Q: The target is a DUF433 domain-containing protein from the Terrabacteria group, possibly just one domain of it.

Target sequence: MYDIEREIEERIVRDPEILKGKPVIRGTRISVGIIIDRLWNGVTPEEIVEDYPSLSLDDVRAALAFHLRQTDVTSASA

Starting nanobody, numbered sequentially along the chain: QVQLVESGGGSVQPGGSLRLSCVVSGYTDGVIRKGWFRQVPGKGLEWVSGIRTSDSKTYYADSVKGRFTISQDNAKNTVYLQMNSLKPEDTAMYYCAARERDRRTGEVRDYWGKGTQVTVSS

Here is the predicted structure of the unmutated complex.
């Protein structure tokens, strides 16, 4: 059974020494932000993994799930 | 502030078609991308399709190429997803999304709708 929260916990980390604490894929300096930017510019998940061989498709899925969950503090619109 | 409202979801048989619509409102001048994502039951969130607001260039995930067509009507601030040849694996909650870019800082911010359910089953 796919567990979104477990995938995020296992794959997305923040380290102050890596990109000033921006969320990155564990074991890399590849940010969630860059992954999402590439998707918006038409780079498919498969192409992303080809371009960044240290990533898996599951890492891309986790990045996207993390991004959606962050609908958050900047959208306190009311 | 950008709000998105999806519509057009429903139940269809395999091989059927549906057209999703998404009205984008609020301060839309900075919206540079619009698109669709989906949450597949028992799987993660997937990107489906995107469109560039300025020139309508389109992008598709491999799993939907040739079957889905994204389009926009910027006069109505609306983005569409025409879904043809639907398969059971297309069953998902479909979310409209928009990307705003702050002209001064270059920072991006994404907005999401509440989603519209698409169910493909016999």
């Amino acid at each position: 059974m796919y567990d979104i929260e477990r995938e995020i916990e296992e794959r997305i980390v923040r380290d102050p020494e890596i990109l000033k604490g921006k969320p990155v894929i564990r074991g890399t300096r590849i940010s969630v932000g860059i992954i999402i930017d590439r998707l918006w510019n038409g780079v498919t998940p498969e192409e992303i993994v080809e371009d960044y061989p240290s990533l898996s498709l599951d890492d891309v899925r986790a990045a996207l799930a993390f991004h959606l969950r962050q609908t958050d503090v900047t959208s306190a619109s009311a | 502030q950008v709000q998105l409202v999806e519509s057009g979801g429903g139940s269809v048989q395999p091989g059927g078609s549906l057209r999703l619509s998404c009205v984008v409102s609020g301060y839309t001048d900075g919206v540079i991308r619009k698109g669709w994502f989906r949450q597949v039951p028992g799987k993660g969130l997937e990107w489906v399709s995107g469109i560039r607001t300025s020139d309508s260039k389109t992008y598709y995930a491999d799993s939907v190429k040739g079957r889905f067509t994204i389009s926009q009507d910027n006069a109505k601030n609306t983005v569409y997803l025409q879904m043809n040849s639907l398969k059971p694996e297309d069953t998902a909650m479909y979310y409209c999304a928009a990307r705003e870019r702050d002209r001064r800082t270059g920072e991006v911010r994404d907005y999401w709708g509440k989603g519209t359910q698409v169910t493909v089953s016999s």

Every structure and binding effect here is computed, and none is measured.

How does the candidate with G35L in CDR1 and T53V in CDR2 fare?

A: Predicted affinity increases, and it becomes the incumbent. The binder's G35 only grazes the target's W40, whereas leucine packs against it, plausibly giving the large indole ring a hydrophobic partner. Position 53 makes no steady contact either way, so leucine is the likelier cause, though the two are not separated. Framework residue F37 also shifts from the target's W40 and L64 to L68.

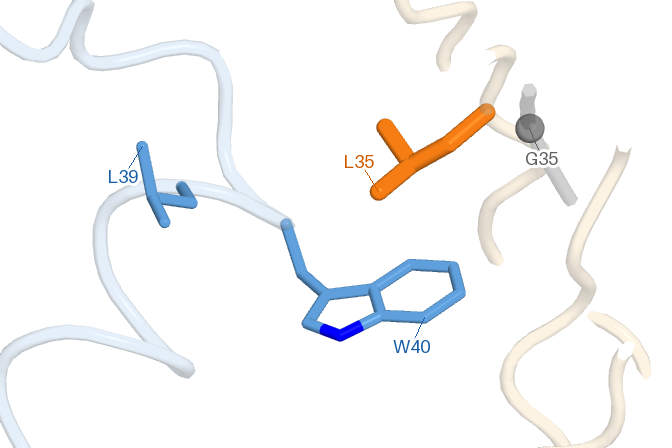
G35L beside the target's L39 and W40, with the old side chain gray, the new one orange and target residues blue. Here and below, any dashes link polar atoms that lie close in one sampled model; the text goes by what most predictions agree on, which may be fewer bonds.

Q: What about A98F, R99W and Y111L, all in CDR3?

A: The candidate is far less likely to bind, by the model, and has no reliable pose. In the incumbent, R99 forms a salt bridge with the target's D37 and lies against W40, while A98 and Y111 contribute little contact. Tryptophan cannot supply that positive charge, which may explain the drop.

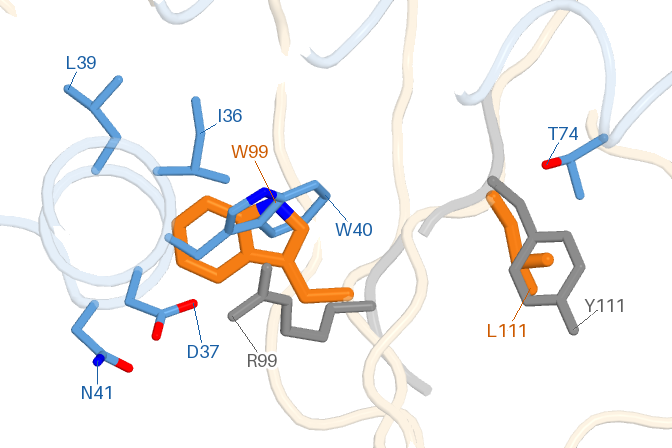
R99W and Y111L overlaid on the incumbent's pose, near the target's D37, W40 and T74.

Q: And Y59R in CDR2 with R99S and D110P in CDR3?

A: These are predicted to destabilize the complex severely, leaving its arrangement uncertain. The binder's Y59 rests on the target's G42, and D110 hydrogen-bonds to W40 and H67. Proline's side chain cannot accept those bonds, and serine cannot replace the R99 salt bridge, so several losses may combine.

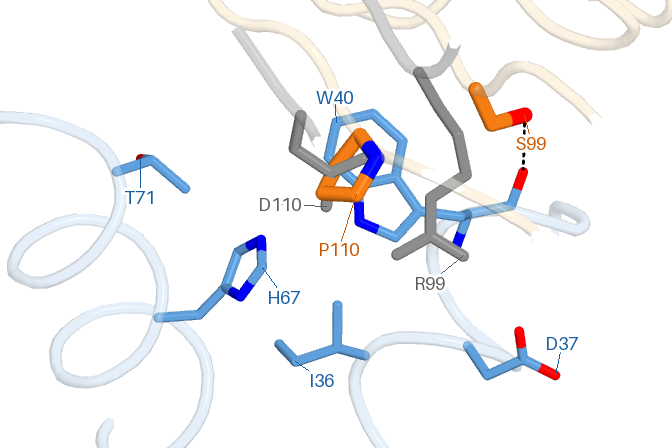
D110P and R99S near the target's D37, W40 and H67.

Q: What do Y59H, A98P and R99Q do?

A: Predicted affinity falls sharply, and no dependable pose emerges. Glutamine is polar but lacks arginine's charge for the target's D37. Proline could also distort the base of CDR3, so the cause remains ambiguous.

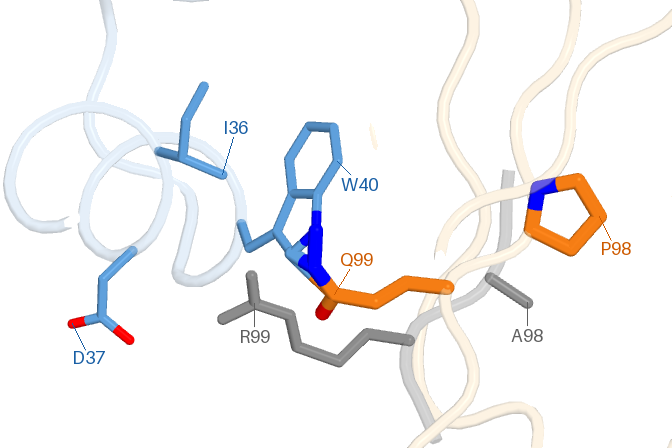
R99Q and A98P near the target's I36, D37 and W40.

Q: How about L35R and Y111H?

A: They are expected to hurt badly, and the model cannot place the binder with confidence. Y111 has no steady target contact, so suspicion falls on replacing the leucine against the target's W40 with a long, charged side chain that is costly to bury.

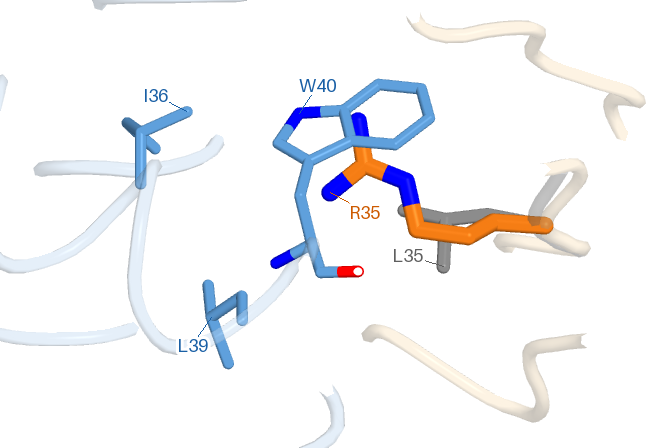
L35R overlaid on the incumbent's pose, by the target's I36, L39 and W40.

Q: What happens with R33W in CDR1 and R99W?

A: By the model, binding becomes much less likely, with no trustworthy pose. Both arginines pack against the target's W40, and R33 also hydrogen-bonds to N41. Two bulky rings might crowd this patch, but losing the salt bridge to D37 could be enough.

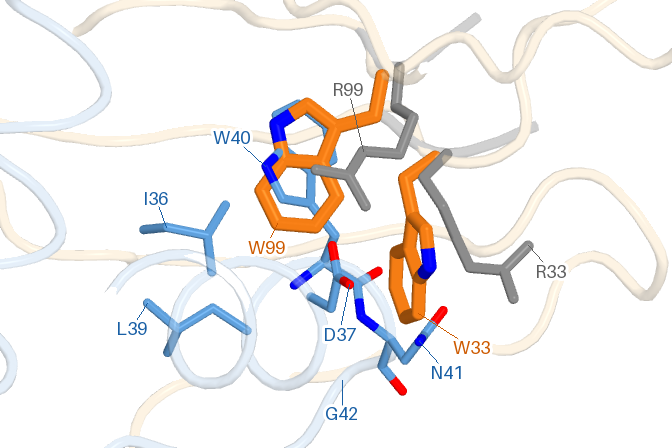
R33W and R99W overlaid on the incumbent's pose, around the target's D37, W40 and N41.

Q: And R33M with Y59F?

A: Predicted affinity is about unchanged, so the incumbent stays. Methionine keeps the packing on the target's W40 but loses the hydrogen bond to N41, and phenylalanine rests on G42 as tyrosine does. Neither the charge at binder position 33 nor the hydroxyl at 59 appears essential.

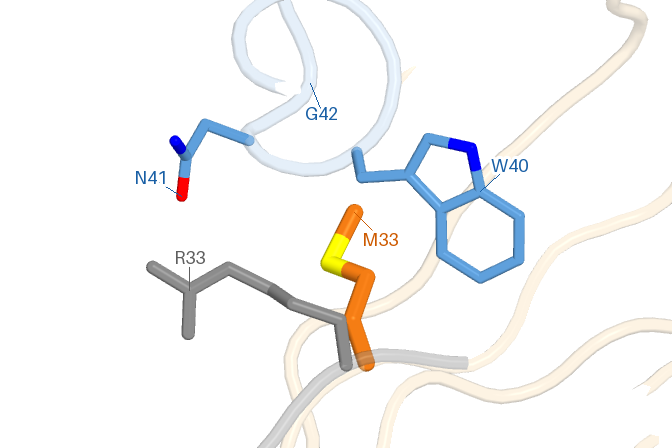
R33M beside the target's W40, N41 and G42.

Q: What about K34R in CDR1 with R99S?

A: The pair is predicted to destabilize the complex greatly, and the pose is unresolved. K34R is a conservative substitution at a position without steady target contact. That points toward R99S, since a short, neutral serine is poorly suited to both the target's D37 and W40.

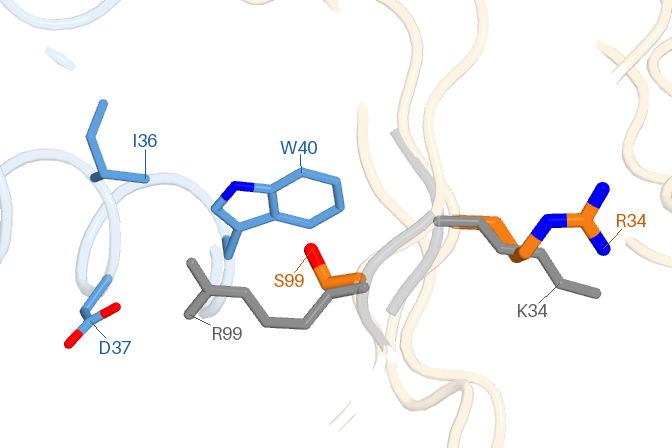
R99S and K34R overlaid on the incumbent's pose, near the target's I36, D37 and W40.

Q: How do L35G, V53T and the CDR3 substitution V108P fare?

A: Predicted affinity decreases. This candidate is the starting nanobody plus a proline that only brushes the target's D37. Glycine gives up the packing on W40, and the binder's W47 loses a hydrogen bond to the backbone of L39. The result fits a useful role for L35, although proline may contribute.

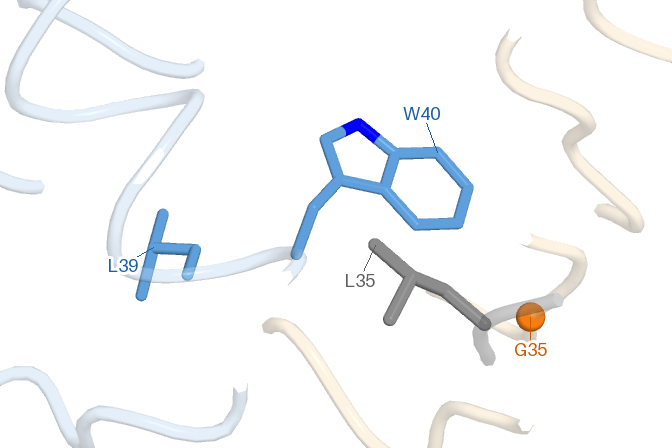
L35G beside the target's L39 and W40.

Q: What follows from R33N and D110P?

A: The candidate is much less likely to bind, by the model, and its position is uncertain. Asparagine offers the target's W40 less packing surface than arginine. Proline removes the carboxylate that bonds to W40 and H67 and restricts the backbone, so either substitution could be responsible.

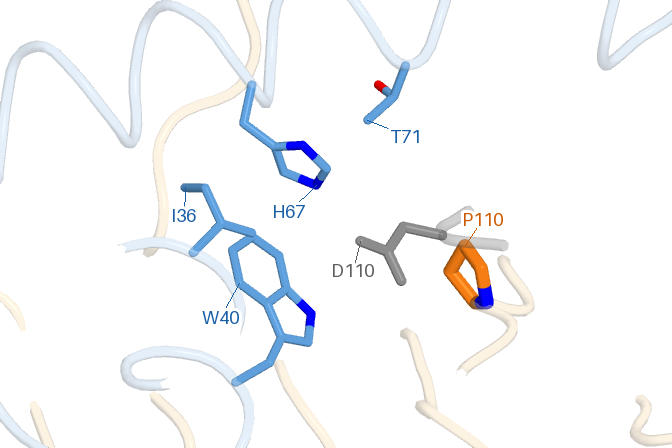
D110P near the target's W40, H67 and T71.

Q: And L35R, Y59S and D110L?

A: Together they are expected to hurt greatly, with no convincing pose. Arginine again replaces the leucine on the target's W40, while leucine at 110 cannot make aspartate's hydrogen bonds. With both changed, little can be inferred about serine in place of the tyrosine on G42.

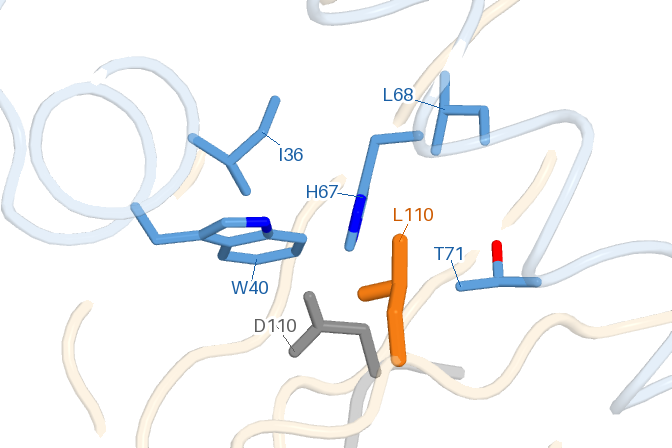
D110L near the target's W40, H67 and L68.

Q: What about R33Y with Y59S?

A: This pair is predicted to stabilize the complex and becomes the incumbent. Y33 gives up arginine's hydrogen bond to the target's N41, but packs across W40, N41 and G42 and hydrogen-bonds to the G42 backbone. S59 keeps its contact with G42 and adds another bond to that backbone. Glycine leaves its main chain accessible, and the small serine may make room for the new ring, though their shares are unknown. The binder's W112 also gains a backbone hydrogen bond with the target's S75.

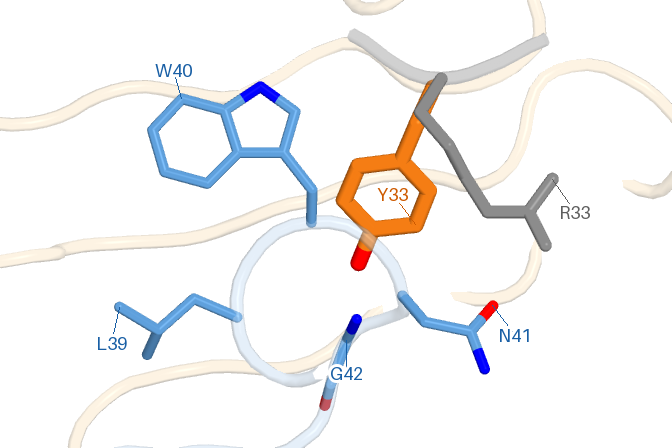
R33Y beside the target's W40, N41 and G42.

Q: How do E100K, R101E and V108F in CDR3 fare?

A: Predicted affinity rises, making this the incumbent. Positions 100 and 101 have no steady target contact before or after their charges swap, and F108 only skims the target's D37. The contacts do not explain the gain.

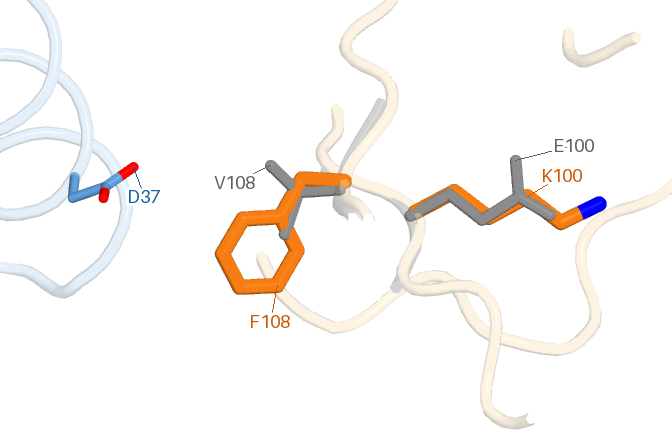
V108F and E100K with the target's D37.

Q: What do L35W and F108Q do?

A: Predicted affinity drops steeply. W35 reaches more of the target than leucine does, packing on L39, W40 and L64 and bonding to the L39 backbone. However, the binder's Y33 loses its hold on G42, and W47 loses its own bond to L39. The larger ring may displace its neighbours, so extra contacts at one position can cost others. Q108 still only grazes D37, but its effect is not isolated.

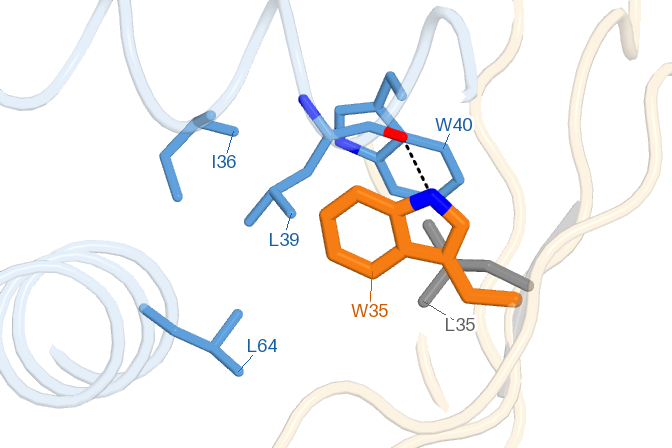
L35W among the target's L39, W40 and L64.

Q: And Y33H with F108Y?

A: They are expected to hurt. Histidine packs on the target's W40 and N41 and hydrogen-bonds to N41 and the W40 backbone, but it loses G42, perhaps because it lacks tyrosine's reach. Position 108 remains in marginal contact with D37, although its new hydroxyl cannot be ruled out.

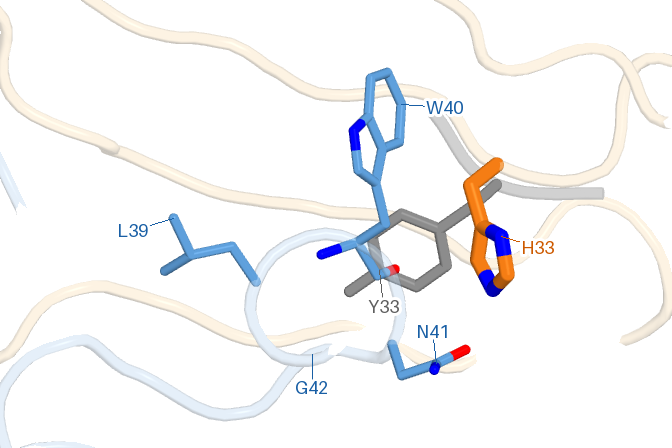
Y33H beside the target's W40, N41 and G42.

Q: What about Y33R with R99L?

A: The model makes binding far less likely and finds no reliable pose. Arginine at 33 replaces the tyrosine that bonds to the target's G42, but earlier incumbents accommodate it. R99L is therefore the stronger suspect, since leucine could pack on W40 but cannot pair with D37.

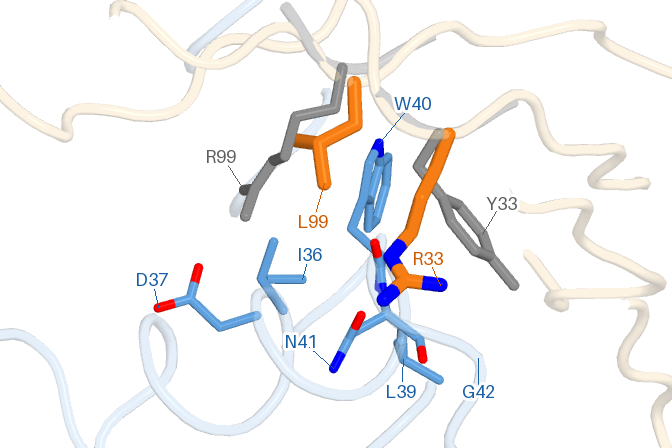
Y33R and R99L overlaid on the incumbent's pose, around the target's D37, W40 and G42.

Q: Which design is best overall?

A: It is the incumbent carrying R33Y, G35L, T53V, Y59S, E100K, R101E and V108F. Its predicted affinity is far higher than the starting nanobody's, with moderate confidence in the modelled interface.

Final sequence: QVQLVESGGGSVQPGGSLRLSCVVSGYTDGVIYKLWFRQVPGKGLEWVSGIRVSDSKTSYADSVKGRFTISQDNAKNTVYLQMNSLKPEDTAMYYCAARKEDRRTGEFRDYWGKGTQVTVSS

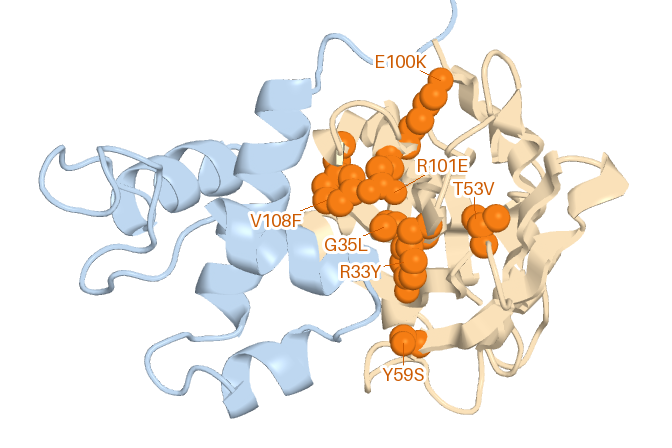
The whole final complex, with the target pale blue, the binder pale orange and side chains that differ from the start as orange spheres.

Q: What does this target want from a binder?

A: The predictions favor surrounding the target's helical W40 with the binder's Y33, L35, R99 and D110. Position 35 appears to suit a medium-sized hydrophobic side chain. Tyrosine at 33 and serine at 59 work as a pair, offering hydroxyls to the loop backbone at the target's G42. Position 99 appears to need a long, positive side chain for D37, and 110 a hydrogen-bonding partner for H67.

The framework also carries the modelled interface. The binder's F37, L45 and W112 cover the target's hydrophobic L64 and L68, W47 holds L39, and the binder's E46 pairs with the target's R61, though none of these positions is varied. K100, E101 and F108 are favored as a set, for unclear reasons.

The predictions argue against glycine, arginine or tryptophan at 35, proline or leucine at 110, and above all the loss of R99. Every candidate replacing that arginine fares far worse in the model, although each also carries other substitutions.